The target is the plasmid pRiA4b ORF-3-like protein from Acholeplasma hippikon.

Target sequence: MNFRLKIEMNNVEEIYPKGLYFVAILPVNITFLQLHKVIMACTNYQDYHQWDFNFNNEFEVKEINKFDLEMRENPFRPGTKFPDLLEAKDTVIKDFFTIMDRFIWISNISGTIQLY

Starting antibody Fv, numbered sequentially along each chain: VH: EVQLQESGPSLVKPSQTLSLTCSVTGDSVTSRSWSWIRKFPGNKLEYMGYIDSSGETYYHPSLKSRISITRDTSKNQHYLQLSSVTTEDTATYYCANFYRNYWGEGTLVTVSA VL: DIVLTQSPATLSVTPGDSVSLSCRASQSVFIRLHWYQQKSHESPRLLIKYLRTLESGIPSRFSGSGSGTDFTLSINSVETEDFGMYFCQQRRNNLITFGGGTKLEIK

Folding the sequences together gives this model.
């Protein structure tokens, strides 16, 4: 079983006046870490920037580090609401792409991913 | 190493206030959210409420009129108080942090005349 | 409130059997469904978080599945240490609820 995903890049109109997107056909059971690797390969960006997948500010999927956990329990601003935090290497894409539109944050370019 | 330990009386009379202490070692009581959970004799679990790192509390609606969760930063402890208890409040009481998956050993409180 | 209904209440099996434990939510919890194990005289132990993610140190014979309202904990080849209580838990905003539990016991 595969998803057909449209991946649209934001804020690229200076270089690509009509926008930039690509379509990927991917197994539904790949992880978000694997999806990130595909996006990096398709965009030719080097994989050294922090990244996450954000779903309507309800879920954040990333490579979780120790500061992510500390910030959620002891935020700089008391009462800050954080999305639920999921580990990218352990989270499969089929759990998300059957339900809603999504955003990708890549350090200098962001985008959206949706079933196509 | 983080440890949570519940303490308090094992027997409480009906209509009294149940008071329990959770002692935290290896972590600061003000750096985490702390929850109370109880297990009834029929093996049913009930989430009771929590106190967050800023000191704000959140209580299960069914208990809101009877429950109080507080903390003492100088003793590194947090507390559960449940007023107007009945025999239906007999349970094993746990303190926990779900985010870090910390649990106390639990303490059995029996409400009996 | 969201009610979690677990079935069966008791499941009797022989070590080596594969089993499935059911949890049904009264309204959708999406993937915010977690599974705990509790053995006699022990505190609850987190097994699975967010539908299917195994907690660190949990054997791969445990798995979670389901969607929205219908969830399953599967144990492939039950071992003697697996007997005890199993609870599903949902967490949505500040409203955390547990299911009624399933007792897994030796036949």
């Amino acid at each position: 079983m595969n998803f057909r995903l449209k991946i649209e890049m934001n804020n690229v109109e200076e270089i690509y006046p009509k926008g930039l997107y690509f379509v990927a056909i991917l197994p539904v059971n790949i992880t978000f870490l694997q999806l990130h690797k595909v996006i990096m390969a398709c965009t030719n960006y080097q994989d050294y920037h922090q990244w996450d997948f954000n779903f309507n500010n309800e879920f954040e999927v990333k490579e979780i580090n120790k500061f992510d956990l500390e910030m959620r329990e002891n935020p700089f601003r008391p009462g800050t609401k954080f999305p639920d935090l999921l580990e990218a290497k352990d989270t499969v894409i089929k759990d998300f792409f059957t339900i809603m539109d999504r955003f990708i944050w890549i350090s200098n370019i962001s985008g959206t991913i949706q079933l196509y | 190493e983080v440890q949570l330990q519940e303490s308090g009386p094992s027997l409480v009379k009906p209509s009294q206030t149940l008071s329990l202490t959770c002692s935290v070692t290896g972590d600061s009581v003000t750096s985490r959210s702390w929850s109370w959970i109880r297990k009834f004799p029929g093996n049913k679990l009930e989430y009771m409420g929590y106190i967050d790192s800023s000191g704000e509390t959140y209580y299960h609606p069914s208990l809101k009129s009877r429950i109080s969760i507080t903390r003492d930063t100088s003793k590194n402890q947090h507390y559960l108080q449940l007023s107007s208890v009945t025999t239906e409040d007999t349970a094993t009481y746990y303190c926990a942090n779900f985010y870090r998956n910390y649990w106390g050993e639990g303490t059995l409180v029996t409400v009996s005349a | 409130d969201i009610v979690l209904t677990q079935s069966p209440a008791t499941l009797s099996v022989t070590p080596g059997d594969s089993v499935s434990l059911s949890c049904r939510a009264s309204q959708s919890v999406f993937i915010r469904l977690h599974w705990y194990q509790q053995k006699s005289h022990e505190s609850p132990r987190l097994l699975i978080k967010y539908l299917r993610t195994l907690e660190s140190g949990i054997p791969s014979r445990f798995s979670g599945s389901g969607s929205g309202t219908d969830f399953t904990l599967s144990i492939n080849s039950v071992e003697t240490e697996d007997f005890g209580m199993y609870f599903c838990q949902q967490r949505r905003n500040n409203l955390i609820t547990f299911g009624g539990g399933t007792k897994l016991e030796i036949k």

Every structure and binding outcome described here is a computational prediction, not a measurement.

## Mutant 1: light I31Q

Compared with the starting sequence, light I31Q is predicted to bind far more weakly. In CDR-L1, light I31 rests against two aromatic target residues, F59 and F96. Glutamine brings a polar amide to this nonpolar surface, where it would probably shed water without gaining hydrogen bonds in return. The mutant cannot be placed reliably on the target, and the starting design remains the parent sequence.

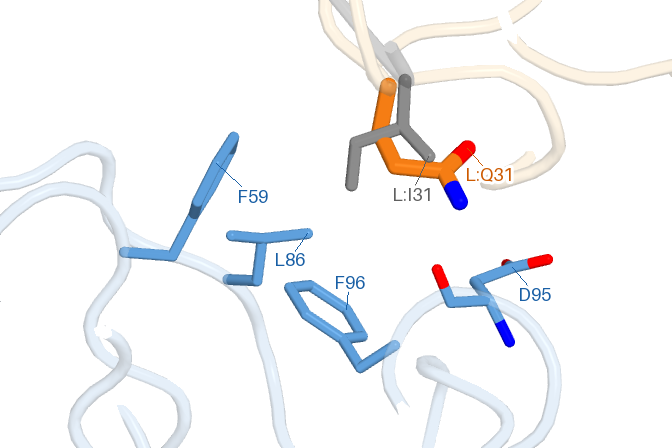
Light I31Q laid onto the parent's pose near target F59, L86, D95 and F96, with the old side chain gray, the new one orange and target residues blue. Only one of the repeated predictions is pictured each time, with dashes for its possible hydrogen bonds; a bond that most other predictions lack is treated as absent in the text.

## Mutant 2: heavy D52N

Given heavy D52N, the mutant is expected to surpass the parent sequence in binding. Neither side chain at this CDR-H2 position holds a steady contact with the target, so contacts do not explain the gain. Asparagine keeps the shape of aspartate without its charge, which may ease longer-range repulsion from an acidic target surface. The change is carried forward.

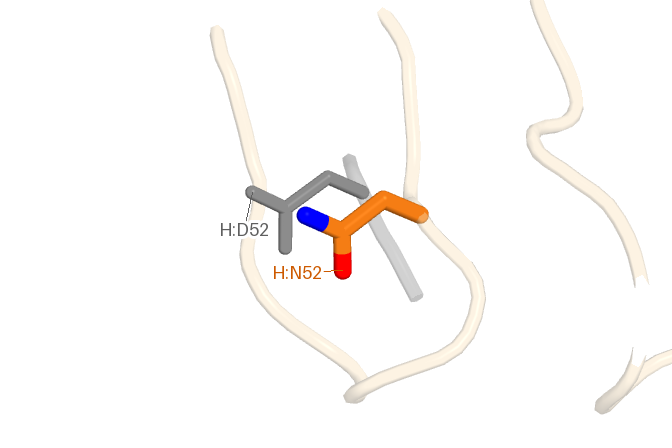
Heavy D52N, with no target residue close enough to be drawn.

## Mutant 3: light I31S

The affinity of the light I31S mutant is estimated to be far lower than that of the parent sequence. The parent's isoleucine lies against target F59, D95 and F96, whereas the mutant has no dependable binding arrangement. Since a small polar residue fares poorly just as the longer glutamine does, lost hydrophobic packing is a likelier cause than crowding. Isoleucine stays.

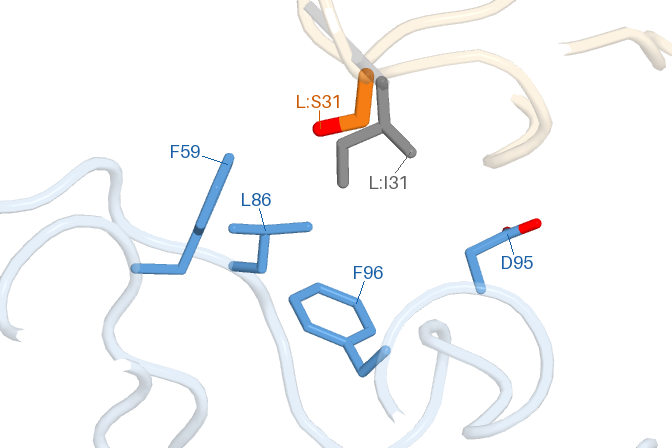
Light I31S laid onto the parent's pose, beside target F59, L86, D95 and F96.

## Mutant 4: heavy R32F, light F30R and L51P

From what the model says, heavy R32F with light F30R and L51P likely diminishes binding greatly. In the parent, heavy R32 forms salt bridges with target E70 and E73, light F30 meets target F59, I99 and M100, and light L51 grazes target D95. The changes remove a positive charge from an acidic patch, put one at a hydrophobic patch and constrain the CDR-L2 backbone. Any could contribute, and the mutant's placement is too uncertain to separate them. None is kept.

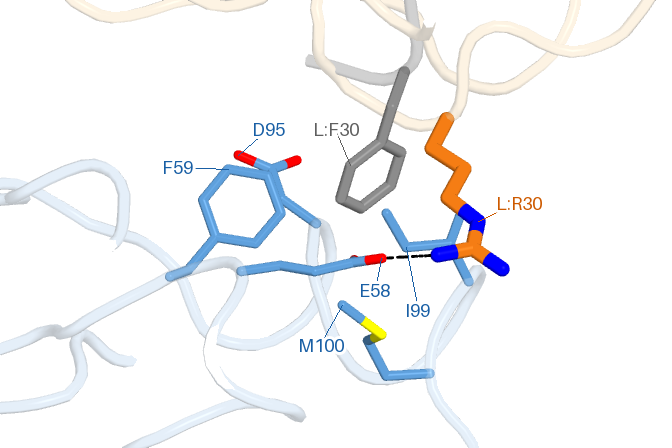
Light F30R with target E58, F59, D95, I99 and M100.

## Mutant 5: heavy S31T, S33D and S53R

Against the parent sequence, heavy S31T, S33D and S53R give weaker predicted binding. Heavy T31 only brushes target E73 and N74, losing the serine's backbone hydrogen bond to N74, and heavy D33 gives up a marginal contact with target E73. Heavy R53 leans on target E73 but hydrogen-bonds to the backbone of target R72 instead of E73.

Nearby, heavy R32 loses its salt bridge to target E70, and heavy N97 and Y99 lose their hold on target E73. An added acid near these glutamates, or the bulk of arginine, may unsettle the network. The parent is retained.

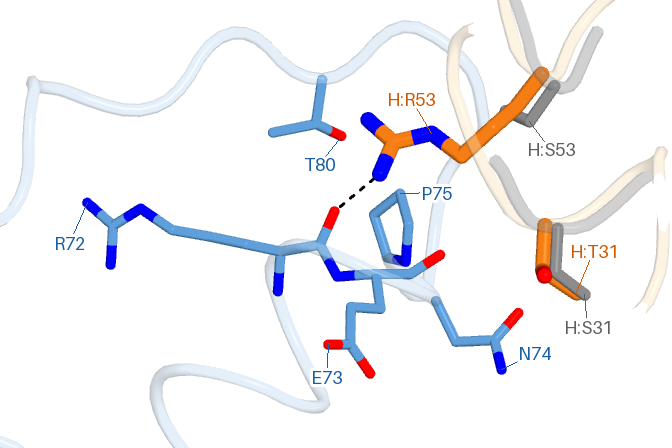
Heavy S53R and S31T, with the parent laid onto the new pose, near target R72, E73, N74 and P75.

## Mutant 6: heavy R32Y and Y99H, light I31R

With heavy R32Y and Y99H and light I31R, the mutant is expected to fall far short of the parent sequence in binding. No trustworthy pose emerges. Tyrosine cannot reproduce the salt bridges of heavy R32 to target E70 and E73, and histidine alters the ring that heavy Y99 lays against E73. Light I31R puts a charge by target F59 and F96, which fits the earlier losses at this position without isolating the cause. All three are dropped.

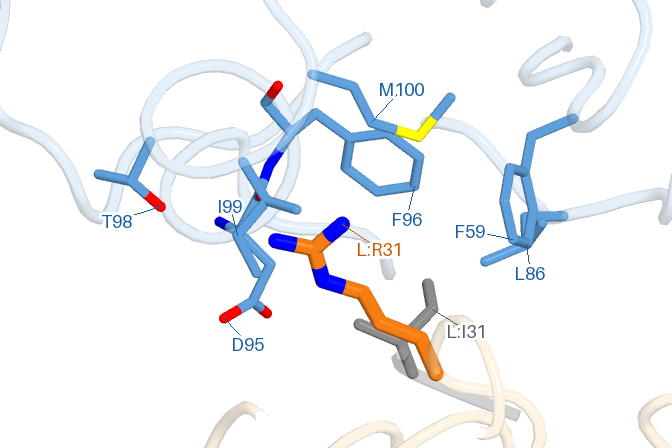
Light I31R laid onto the parent's pose, among target residues including F59, L86, D95 and F96.

## Mutant 7: heavy S31Q, light F30Y and L51P

The affinity of the mutant carrying heavy S31Q with light F30Y and L51P is estimated to be far below the parent's. Heavy Q31 keeps the backbone hydrogen bond to target N74 and adds another bond to it. Light I31 gains contact with target L86, and light R32 a salt bridge with target E58.

However, light Y30 retains target F59 and I99 but loses M100, light P51 no longer grazes target D95, and light Y50 parts from target F59. The gains apparently cannot offset disturbed light-chain packing, whether the hydroxyl or the proline causes it. The parent stands.

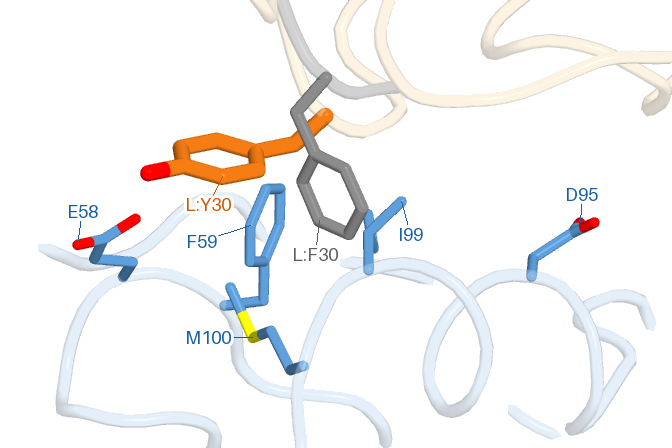
Light F30Y with target E58, F59, D95, I99 and M100.

## Mutant 8: heavy R100H

According to the model, heavy R100H likely weakens binding severely. This CDR-H3 arginine forms salt bridges with E70 and E73 on a target helix, and without it the complex has no well-defined pose. Histidine is shorter and mostly uncharged at neutral pH, so it probably lacks both the reach and the charge these glutamates favor. Arginine is kept.

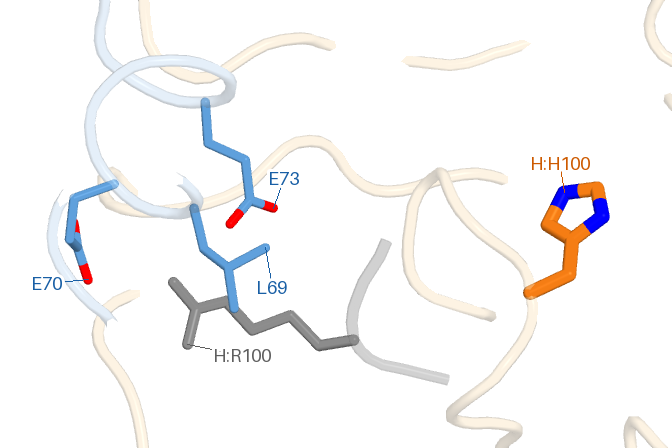
Heavy R100H laid onto the parent's pose, beside target L69, E70 and E73.

## Mutant 9: heavy Y99K

Relative to the parent sequence, heavy Y99K is about equivalent in predicted binding. The tyrosine rests on target E73, which the lysine hardly reaches. Heavy R100 gains packing against E73, while heavy N97 loses its hydrogen bond to it and light R32 its packing against target D84. A positive charge near the acidic helix may compensate for these losses. The ring appears dispensable, but the change is not adopted.

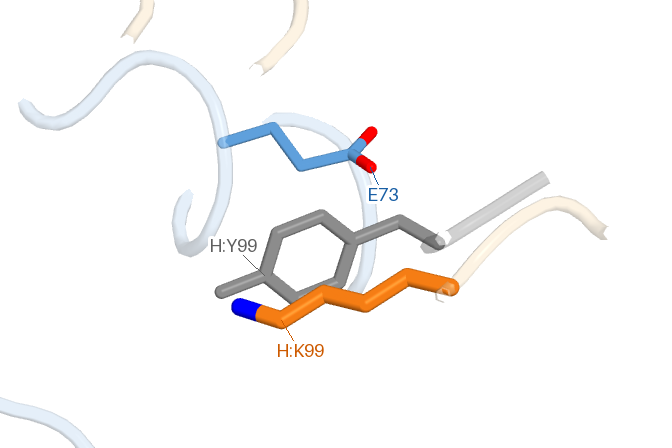
Heavy Y99K beside target E73.

## Mutant 10: heavy S31R, N52D and S53A

Given heavy S31R, N52D and S53A, binding is expected to fall far below that of the parent sequence. The parent's heavy S31 makes a backbone hydrogen bond to target N74, and heavy S53 bonds to the backbone of target E73. The mutant cannot be positioned with confidence. Heavy N52D undoes an earlier gain, and arginine may be too bulky at heavy position 31, but the share of each change is unknown. The set is discarded.

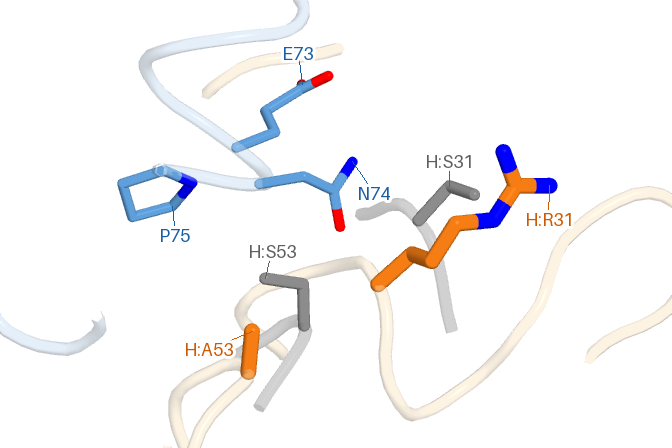
Heavy S31R and S53A with target E73, N74 and P75.

## Mutant 11: light F30L, I31F and R52K

With light F30L, I31F and R52K, affinity is estimated to be much lower than the parent's. Light F30 and I31 cover the hydrophobic patch around target F59, and light R52 forms a salt bridge with target D95, close to the like charge of target K94. Each change preserves chemical class, yet no reliable pose results. This suggests that shape matters in at least one of these positions, and the parent is unchanged.

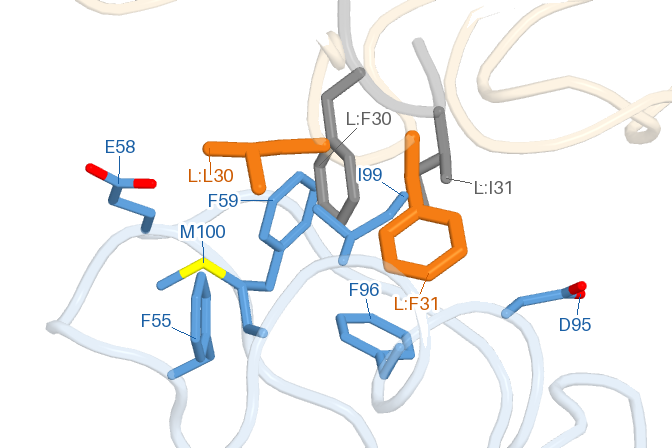
Light I31F and F30L among target residues including F59, F96, I99 and M100.

## Mutant 12: heavy S33Q

The model indicates that heavy S33Q likely enhances binding. In CDR-H1, serine scarcely touches target E73, whereas glutamine packs against it and makes a backbone hydrogen bond to it. Heavy S53 now bonds to E73 backbone to backbone, heavy E56 meets target P78, and heavy Y99 reaches target R72.

Heavy R32 loses its salt bridges to target E70 and E73, so a closer fit seems able to outweigh those ion pairs. A longer, neutral side chain plausibly suits this site better than serine or the aspartate of mutant 5. The change joins the parent sequence.

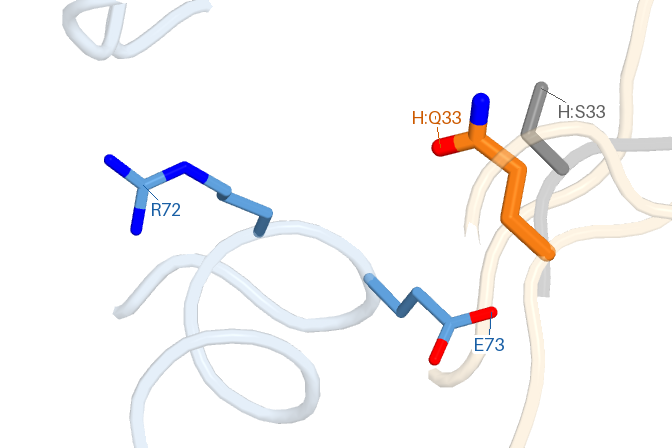
Heavy S33Q with target R72 and E73.

## Mutant 13: heavy T30A and S53A, light F30L

Set against the parent sequence, heavy T30A and S53A with light F30L give stronger predicted binding. Heavy position 30 has no steady target contact before or after. Heavy A53 keeps the packing on target N74 and the main-chain hydrogen bond with target E73, which needs no hydroxyl. Light L30 holds target F59 but gives up I99 and M100, and light I31 loses target D95.

These contacts do not account for the gain. Heavy S53A and light F30L also occur in mutants 10 and 11 respectively, so a poor combination need not rule out its members. All three changes are carried forward.

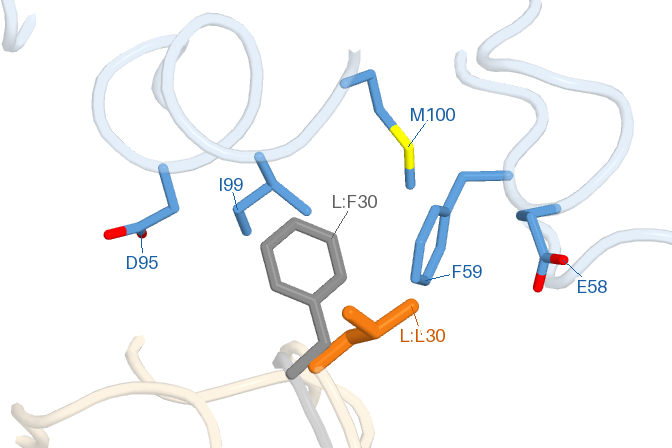
Light F30L with target E58, F59, D95, I99 and M100.

## Mutant 14: heavy E56G

Given heavy E56G, the mutant is expected to roughly equal the parent sequence in binding. The CDR-H2 glutamate lies against P78 in a target loop, and glycine makes no lasting contact. Proline offers a carboxylate no charged partner, so this contact probably contributes little. The parent keeps glutamate.

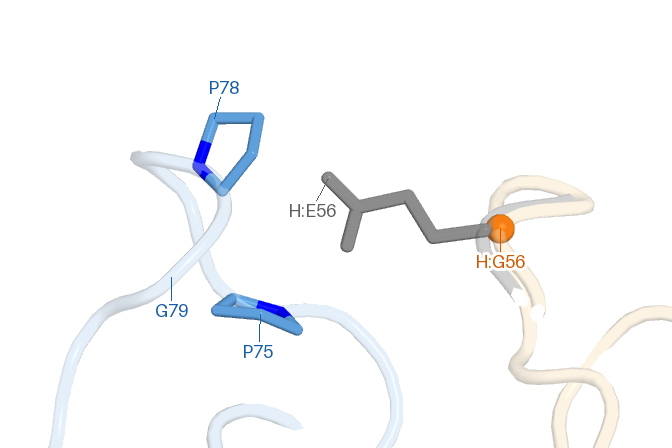
Heavy E56G with target P75, P78 and G79.

## Mutant 15: light R32F, Y50R and R92K

The affinity of the light R32F, Y50R and R92K mutant is estimated to be far lower than the parent's. Light R32 forms salt bridges with target E58 and D84, hydrogen-bonds to the E58 backbone and lies against target F59. Light Y50 hydrogen-bonds to target D84 and contacts target L86, while light R92 pairs with target E58.

The mutant has no credible pose. Phenylalanine cannot supply arginine's polar bonds, and the other changes alter the groups offered to the same acids, so together they probably dismantle this network. None is retained.

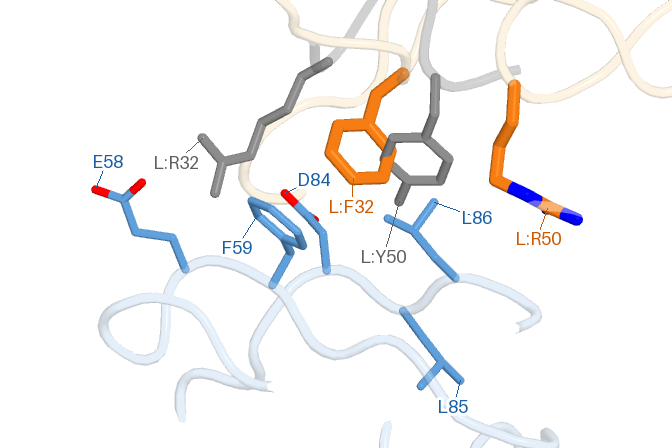
Light R32F and Y50R with target E58, F59, D84, L85 and L86.

## Mutant 16: heavy A53I and N97M, light L30T

As modelled, heavy A53I and N97M with light L30T likely diminish binding greatly. Heavy I53 meets target P75 and P78 in place of E73 and N74, heavy M97 loses the hydrogen bond to target E73, and light T30 touches target I99 instead of F59. Heavy Q33 also lets go of target E73, and heavy Y99 of target R72.

New packing by heavy R100 on target E73, and by light I31 on target L86 and D95, seems a poor substitute for the lost hydrogen bonds and aromatic contact. The changes are not kept.

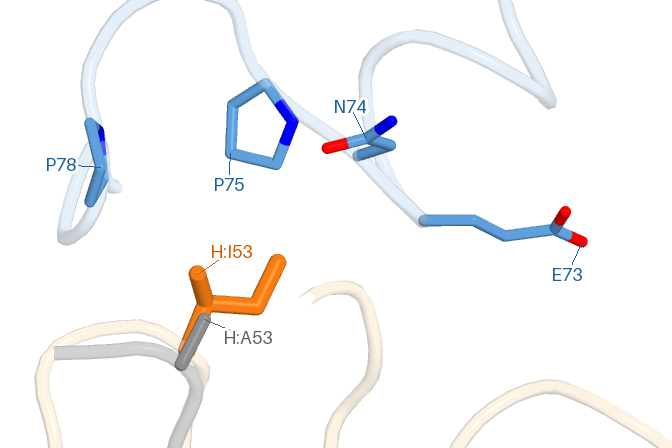
Heavy A53I, with the parent laid onto the new pose, near target E73, N74, P75 and P78.

## What the predictions favor

The best design is mutant 13, which is predicted to bind far better than the start and has a confidently modelled interface. It carries heavy T30A, S33Q, D52N and S53A, and light F30L.

Final sequence: VH: EVQLQESGPSLVKPSQTLSLTCSVTGDSVASRQWSWIRKFPGNKLEYMGYINASGETYYHPSLKSRISITRDTSKNQHYLQLSSVTTEDTATYYCANFYRNYWGEGTLVTVSA VL: DIVLTQSPATLSVTPGDSVSLSCRASQSVLIRLHWYQQKSHESPRLLIKYLRTLESGIPSRFSGSGSGTDFTLSINSVETEDFGMYFCQQRRNNLITFGGGTKLEIK

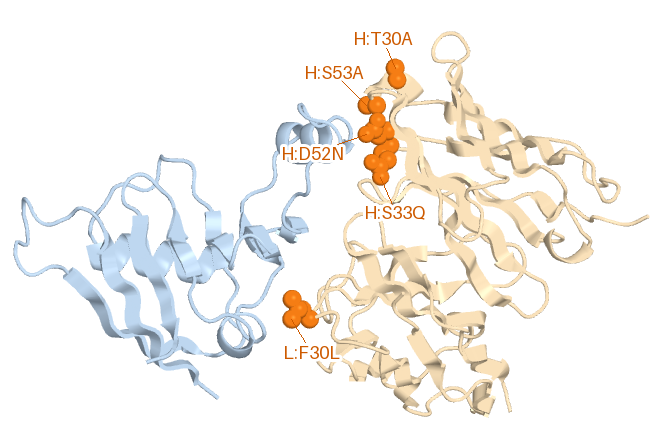
The final complex, with the target pale blue, the binder pale orange and side chains that differ from the start as orange spheres.

On the heavy chain, the predictions favor surrounding target E73 with a long cation at position 100, neutral amides at 33 and 97, and a small residue at 53 that permits backbone pairing. They prefer asparagine to aspartate at heavy 52, and tolerate glycine at heavy 56 and lysine at heavy 99.

On the light chain, they favor isoleucine at 31 against target F59 and F96, with a hydrophobic neighbor such as leucine at 30. Around this patch, light R32, Y50, R52 and R92 supply charges and hydrogen bonds for target E58, D84 and D95, although these positions are tested only in combination.

The clearest changes to avoid are polar residues at light 31 and histidine in place of heavy R100. With less certainty, the predictions also disfavor proline at light 51, bulky residues at heavy 53 and added acids near target E70 and E73.